The target was a type III secretion system chaperone from Endozoicomonas.

Target sequence: MSFDNLIKSVAQRNQMGELEFRDNRYYISIDDRIELACFQANGKFYLHGVIAELPSKPDEQEKLLKKILQKHLGLIQTQRISLCIEPDSNELSLSTTRTALGLNEDIIEEALAEFANNFDYILTLINEDALTMPSAPIMIMP

Starting minibinder sequence: ATAEEKLENIVEDHVITQYRVGRYLGMTPDEVYKIARKLLREFVKENGYDEKLGMKQFKEIFPEVKAMYS

A model of the two together, with the target as the first chain:
């Protein structure tokens, strides 16, 4: 089955909204909240999506990114994820990779689930960096 | 996946992430290399991965990532 047919089938099976195709990438939504691109290049399948805008203050941004980088090494022991920063928009993005060899609907669905879980985990780390919260009525130190 | 393939995937994802984030933070490619290499060496030792293999894979993968995102 072609990659185009695989992505269309997975999107339909999982009710991922309207499939948009531009610049050799399919754009889909998970649960109307996680927007991502799906594409194949150089023998690999990629998922890529923006998680959040980074803090504008350089010291807060650096602190957050160092925290996320420390957690990243622990995640990649069991998962295929990498992190990027979008060059024009100050946004943190997440990528997931699989080999294109033997790619099927089940593998794509597993990759989407992994992407969604890591997307939400990184968001949790961003939100735990309470320096961006205007007021936290209760925050008790462990 | 074989143990060699698993470690190679770890190294690849580590290098891409360190390079893209480090360059954004204003680090030179050489600064990223030094930090990413140190972090990987500590990680493979602490978690019982093959250090010799991991550092060999790092030396092969880093230039490829640098070229891809230069």
């Amino acid at each position: 089955m072609s990659f185009d047919n695989l992505i269309k089938s997975v999107a339909q099976r999982n009710q991922m909204g309207e499939l948009e195709f531009r610049d050799n990438r399919y754009y889909i939504s998970i649960d109307d909240r996680i927007e991502l691109a799906c594409f194949q290049a150089n023998g690999k399948f990629y998922l890529h999506g923006v998680i959040a805008e980074l803090p504008s203050k350089p010291d807060e941004q650096e602190k957050l990114l160092k925290k996320i980088l420390q957690k990243h090494l622990g995640l990649i022991q069991t998962q295929r994820i990498s992190l990027c920063i979008e060059p024009d928009s100050n946004e943190l993005s997440l990528s997931t990779t699989r080999t294109a060899l033997g790619l099927n609907e089940d593998i794509i669905e597993e990759a989407l689930a992994e992407f969604a879980n890591n997307f939400d985990y990184i968001l949790t780390l961003i939100n735990e960096d309470a320096l961006t919260m205007p007021s936290a009525p209760i925050m008790i130190m462990p | 996946a074989t143990a060699e393939e698993k470690l190679e995937n770890i190294v690849e994802d580590h290098v891409i992430t360190q390079y893209r984030v480090g360059r954004y933070l204003g680090m030179t490619p050489d600064e990223v290399y030094k930090i990413a290499r140190k972090l990987l060496r500590e990680f493979v030792k602490e978690n019982g991965y093959d250090e010799k293999l991991g550092m060999k894979q790092f030396k092969e993968i880093f230039p490829e990532v640098k070229a891809m995102y230069s």

All structures and outcomes here are computed predictions about the interface, and none was measured in an experiment.

The first variant changed binder tyrosine 49 to isoleucine, and predicted affinity fell sharply. From its loop, Tyr49 had rested against target Gln77 and hydrogen-bonded to it. Isoleucine, which is shorter and has no hydroxyl, made no consistent contact with the target. Binder Lys6 also lost its hydrogen bond to the Gln77 backbone. The swap was dropped.

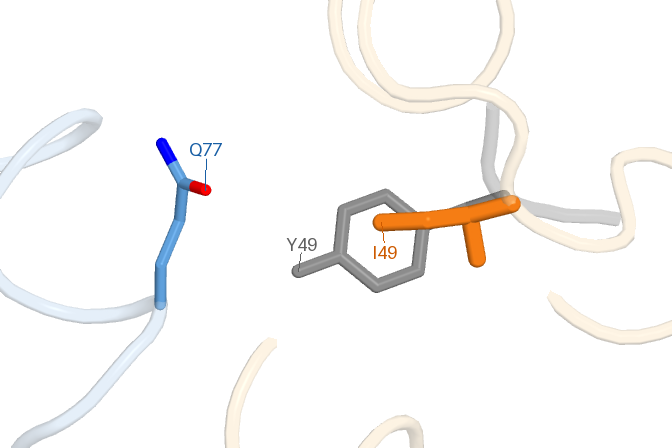
Binder tyrosine 49 to isoleucine, with the old side chain in gray, the new one in orange and target Gln77 in blue. Dashes in these pictures mark polar contacts in a single prediction; the text counts only contacts that most of the models share.

Swapping threonine 17 to asparagine, in the binder's first helix, made the design much less likely to bind, by the model. Thr17 had fitted against target His72 and Leu83, with hydrogen bonds to His72 and the Leu83 backbone. With asparagine, the binder could not be placed reliably, so there were no new contacts to inspect. Asparagine can form hydrogen bonds too, but its longer, flat amide probably could not reproduce the threonine geometry.

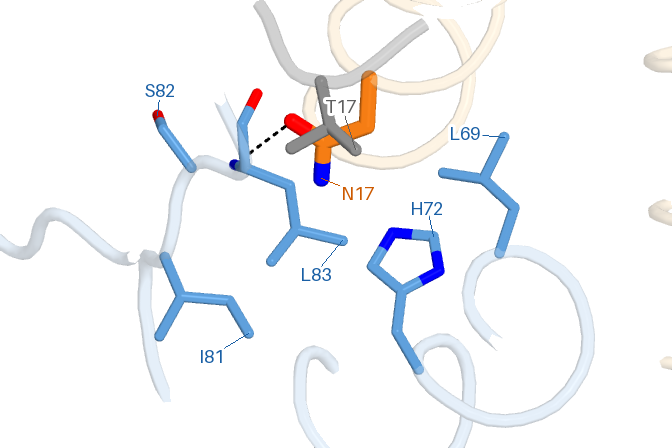
Threonine 17 to asparagine, shown with target Leu69, His72 and Leu83.

With aspartate 13 to glycine, a turn earlier on that helix, the design ranked far lower than the start. Asp13 had formed a salt bridge with target Arg80 and lain against Ile76 and Ile81. The glycine variant gave no dependable binding arrangement. Glycine removes both the charge and the side chain's bulk, and it tends to destabilize helices, so any of these could have contributed.

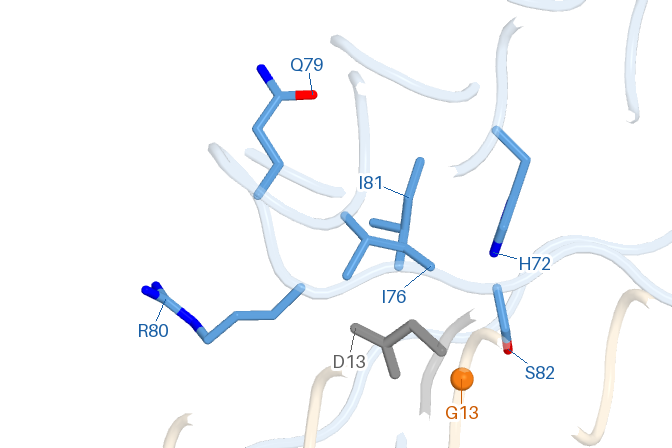
Aspartate 13 to glycine, near target Ile76, Arg80 and Ile81.

Aspartate 13 to asparagine was also expected to reduce affinity greatly. Again the model could not settle on a placement for the binder. Asparagine is nearly the same size and shape as aspartate but is neutral, which suggests that the negative charge facing target Arg80 was what mattered. Asp13 stayed.

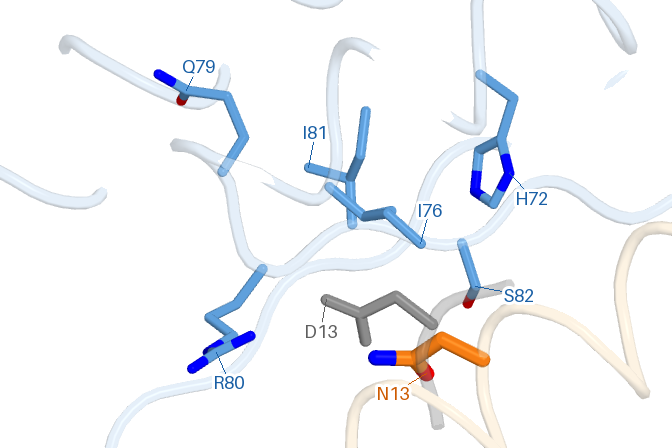
Aspartate 13 to asparagine, with target Ile76, Arg80 and Ile81 around it.

When binder tyrosine 49 was changed to glutamate, the modelled interface deteriorated badly. Glu49 had no lasting contact with target Gln77, and the hydrogen bond from binder Lys6 to that residue's backbone disappeared again. Neither a branched hydrophobic residue nor an acidic one had replaced tyrosine, perhaps because the site needed a ring holding a hydroxyl at the right distance. The starting sequence remained the best design so far.

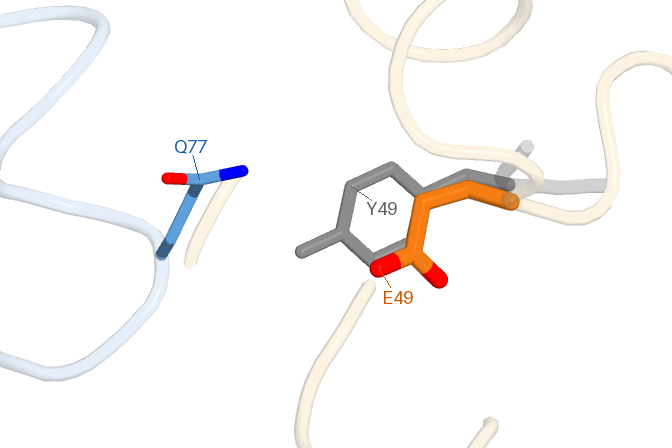
Tyrosine 49 to glutamate, beside target Gln77.

Next came arginine 20 to valine in the first helix, and predicted affinity rose. Both side chains lay against target Cys84, so no new partner explained the gain. Arginine had made no salt bridge with the target there, and a compact nonpolar residue plausibly suited the cysteine better than a long, flexible, charged one. Val20 was carried forward in the new best design so far.

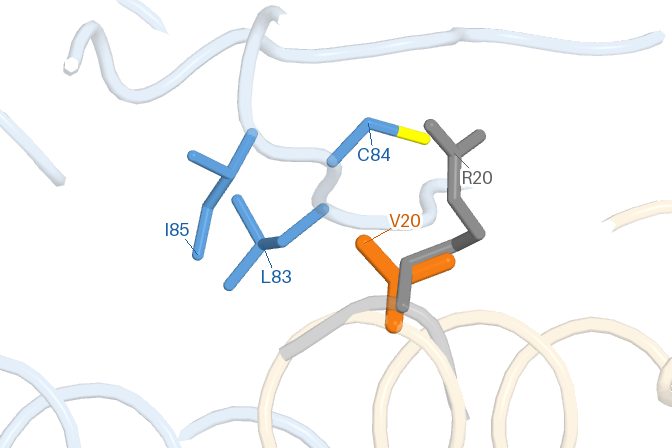
Arginine 20 to valine, facing target Leu83, Cys84 and Ile85.

On that background, isoleucine 16 to leucine left predicted affinity about where it was. Either isomer reached from the first helix to Ser82 on a target strand. Moving the branch point of the side chain apparently mattered little, and Ile16 was retained.

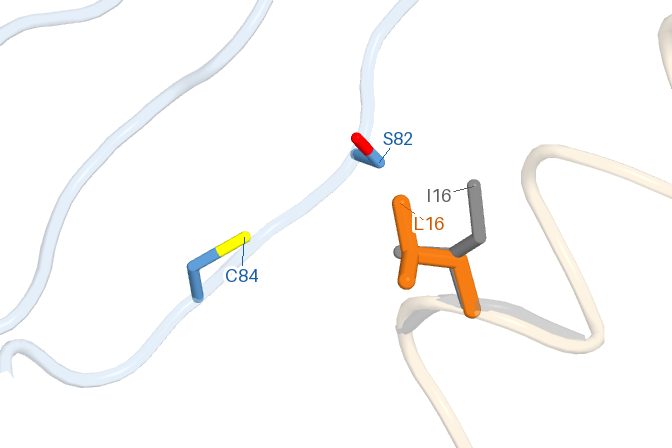
Isoleucine 16 to leucine, alongside target Ser82 and Cys84.

The variant with isoleucine 10 to methionine, also in the first helix, ranked level with the best design so far. Methionine covered target Ile76 and Gln77, as isoleucine had. Elsewhere, binder Val20 gained contact with target Ile85 while binder Asp13 lost contact with target Ile76. These shifts brought no net benefit, and the swap was not kept.

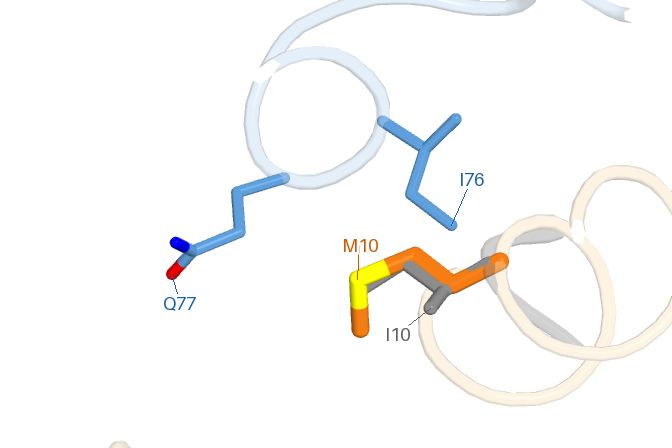
Isoleucine 10 to methionine, next to target Ile76 and Gln77.

Changing binder isoleucine 16 to threonine made the design neither more nor less likely to bind, by the model. Threonine still touched target Ser82 but added no hydrogen bond to it. Since a smaller, more polar residue did as well as leucine and isoleucine, this position looked fairly tolerant. It stayed as isoleucine.

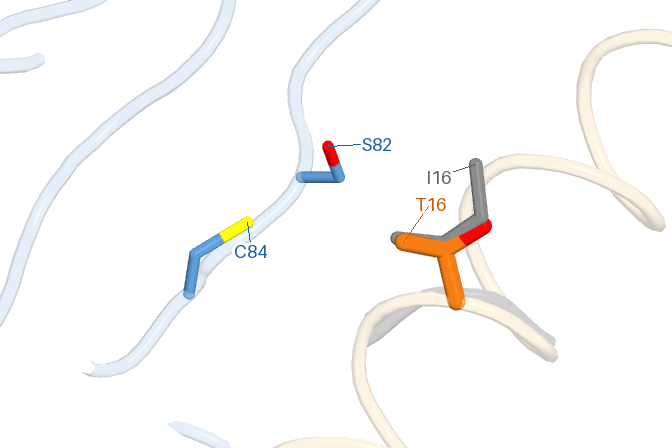
Isoleucine 16 to threonine, shown with target Ser82 and Cys84.

In the binder's third helix, tyrosine 69 to valine had no appreciable effect on the ranking. Tyr69 had only grazed target Cys84, and valine had no regular contact with the target at all. So light a touch seemed to contribute little, and the swap was set aside.

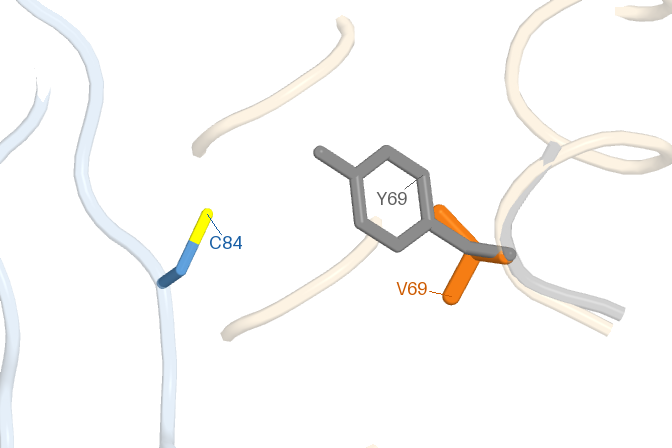
Binder tyrosine 69 to valine, with target Cys84.

Predicted affinity held steady with leucine 39 to isoleucine, in the second helix. Leu39 had just brushed target Leu73, whereas isoleucine settled against it. Closer contact between two nonpolar side chains is usually favorable, so the contacts alone did not explain the flat result. Leu39 was retained.

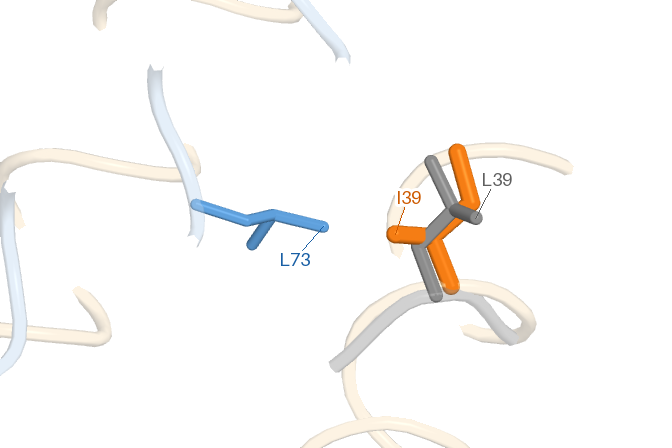
Leucine 39 to isoleucine, opposite target Leu73.

Binder tyrosine 69 to phenylalanine ranked about the same as the best design so far and was not adopted. Without its hydroxyl, the ring still skimmed target Cys84, and binder Val20 picked up target Ile85. Meanwhile, target Gln77 lost its backbone hydrogen bond from binder Lys6 and its close packing with binder Tyr49. That these losses were tolerated hints that the earlier drops at position 49 owed more to the tyrosine's own hydrogen bond, or to its role in shaping the loop.

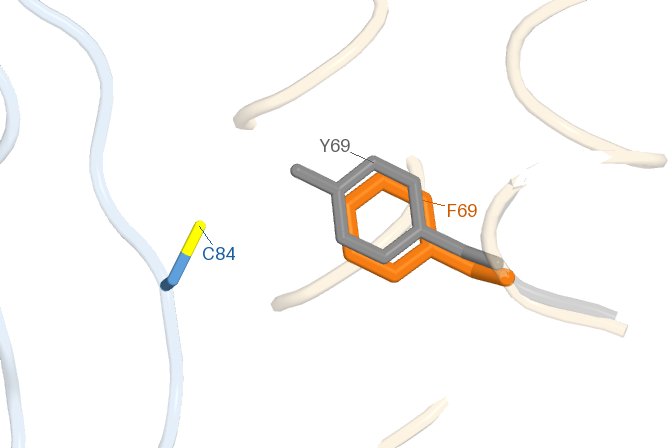
Binder tyrosine 69 to phenylalanine, near target Cys84.

With glycine 22 to leucine, in the first helix, the modelled interface improved. Glycine had made no consistent contact, while the new side chain reached Leu69 on a target helix. This probably extended the hydrophobic patch that binder Val21 already formed with target Leu65 and Leu69. Leucine also favors a helix much more than glycine does, which may have helped. The best design so far now carried Val20 and Leu22.

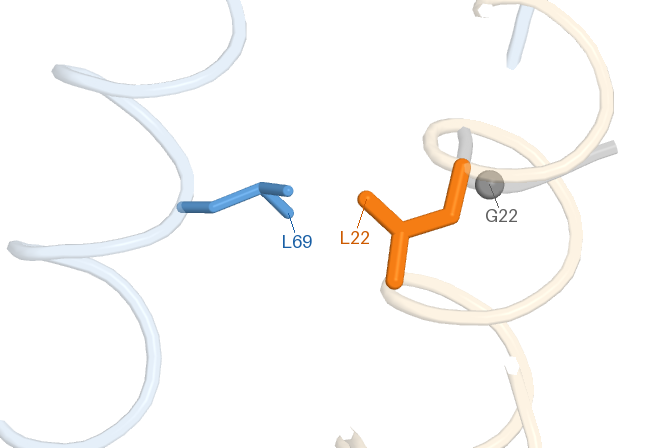
Glycine 22 to leucine, beside target Leu69.

Isoleucine 10 to methionine was tried again on this updated binder, and predicted affinity was essentially unchanged. Met10 kept the contacts with target Ile76 and Gln77. Binder Asp13 again lost touch with Ile76, and binder Asn47 lost a hydrogen bond that it had been making to Gln77. Methionine thus looked acceptable on both backgrounds but offered no advantage, and Ile10 stayed.

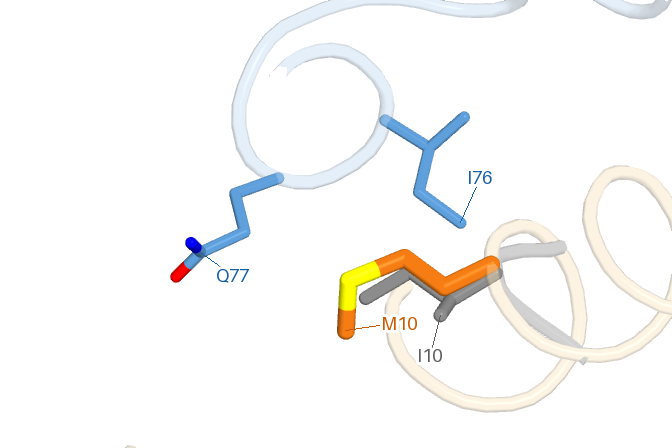
Isoleucine 10 to methionine, shown with target Ile76 and Gln77.

Swapping tyrosine 24 to histidine, near the end of the first helix, left the design about as likely to bind, by the model. Tyr24 had contacted target Leu54, Gln61, Leu65 and Ile85, with hydrogen bonds to Gln61 and Asn90. The smaller histidine ring kept only the Gln61 hydrogen bond and the Ile85 contact. Those may have been the interactions that counted, though the contacts did not show why losing the rest cost so little. Tyr24 was retained.

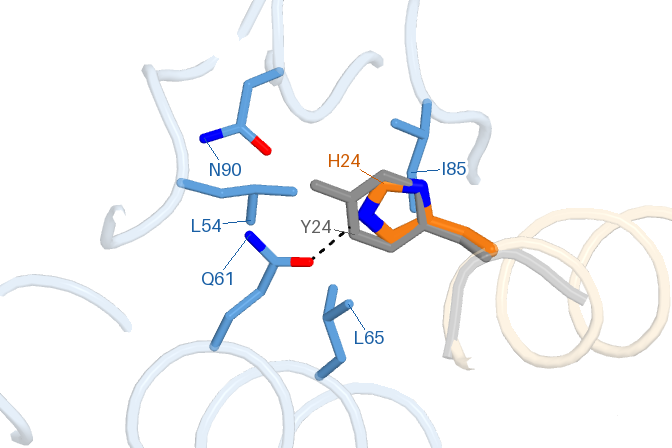
Tyrosine 24 to histidine, among target Leu54, Gln61, Leu65, Ile85 and Asn90.

Phenylalanine 43 to leucine, in the second helix, was expected to enhance affinity. Leucine met the same target residues as the ring had, Leu73 and Gln77, but the surroundings rearranged. Binder Leu39 closed onto target Leu73, and binder His14 shifted from Leu73 to target Ile76. Binder Asp13 gave up its Ile76 contact, and Lys6 its hydrogen bond to the Gln77 backbone. The smaller side chain may have let its neighbors fit better around the target helix, although no single contact clearly accounted for the gain. Leu43 joined Val20 and Leu22 in the best design so far.

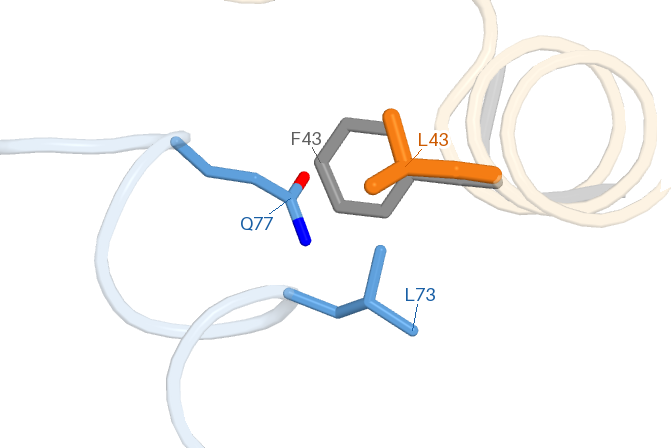
Phenylalanine 43 to leucine, facing target Leu73 and Gln77.

Alanine 1 to proline made no real difference to the ranking. This residue sat in the loop at the binder's amino terminus, where neither side chain engaged the target. The swap was not carried forward.

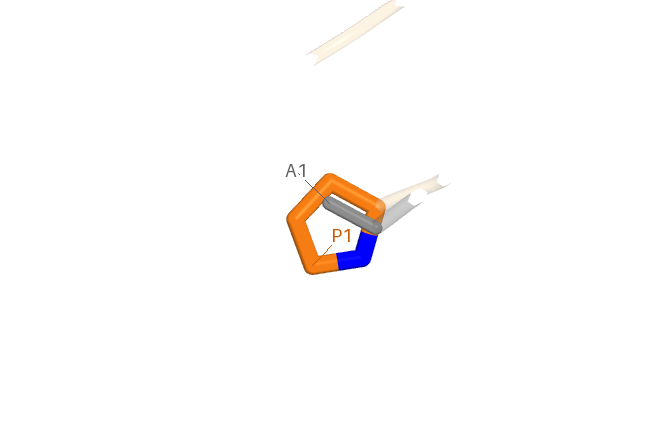
Alanine 1 to proline, with no target residue close enough to be drawn.

When binder threonine 17 was swapped to isoleucine, predicted affinity fell steeply. Isoleucine still fitted against target His72 and Leu83 and even reached Leu69, but the hydrogen bonds to His72 and the Leu83 backbone were gone. Elsewhere, binder Asp13 and Tyr49 regained packing with target Ile76 and Gln77 respectively, while binder Leu39 lost target Leu73 and binder Asn47 lost its bond to Gln77. Isoleucine shares threonine's branching but lacks its hydroxyl, so the likeliest cause was covering polar target groups without giving them a partner. Together with the asparagine result, this pointed to a need for a small, precisely placed hydroxyl. Thr17 stayed.

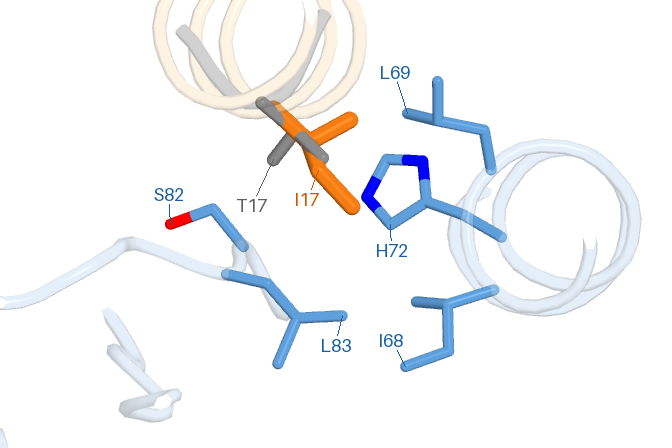
Threonine 17 to isoleucine, with target Leu69, His72 and Leu83.

Glutamine 18 to tryptophan, in the first helix, left the modelled interface no better and no worse. Gln18 had made only glancing contact with target Leu69, whereas the large indole lay across both Leu69 and Leu73. Binder Leu39 lost its own contact with Leu73, however, so one hydrophobic contact may simply have been traded for another. The swap was not kept.

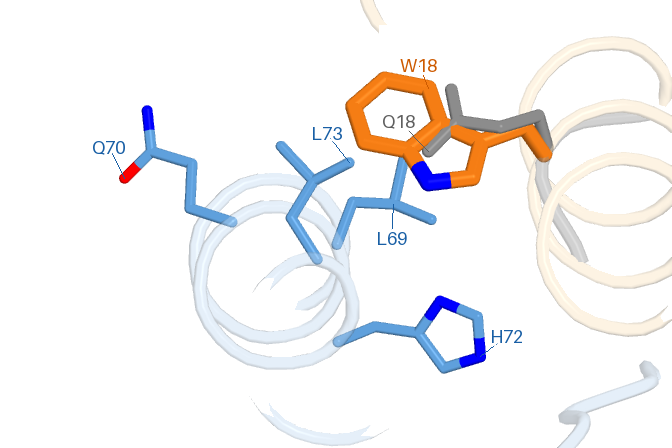
Glutamine 18 to tryptophan, near target Leu69, His72 and Leu73.

The best design overall combined arginine 20 to valine, glycine 22 to leucine and phenylalanine 43 to leucine. It ranked far higher than the start, and its interface was predicted with confidence.

Final sequence: ATAEEKLENIVEDHVITQYVVLRYLGMTPDEVYKIARKLLRELVKENGYDEKLGMKQFKEIFPEVKAMYS

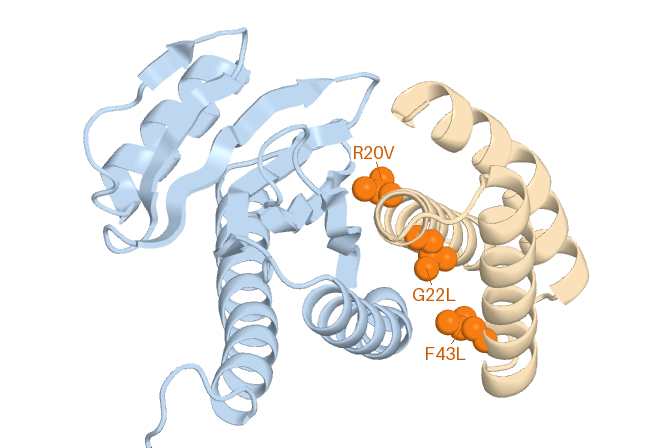
The whole final complex, with the target in pale blue, the binder in pale orange and the side chains that differ from the start as orange spheres.

Against this target, the predictions favored a binder with a few exact polar anchors. These were an aspartate at position 13 paired with target Arg80, a threonine at 17 hydrogen-bonded to target His72 and the Leu83 backbone, and a tyrosine at 49 bonded to target Gln77. Every replacement tried at those positions caused a large fall in predicted affinity. Binder Asn9 and Glu12 added polar links to target Arg80, with Glu12 also reaching target Lys44, and binder Val21 and Leu25 covered target Leu65, but none of these was varied.

Around the anchors, the model preferred modest aliphatic side chains: valine at 20 against target Cys84 and Ile85, leucine at 22 against target Leu69, and leucine at 43 against target Leu73 and Gln77. Binder positions 1, 10, 16, 18, 24, 39 and 69 accepted the alternatives tried without benefit, even where contact increased. The predictions argued against removing the charge at 13, giving up the hydroxyl at 17 for an amide or extra hydrophobic contact, and replacing the tyrosine at 49 with a residue that leaves target Gln77 untouched.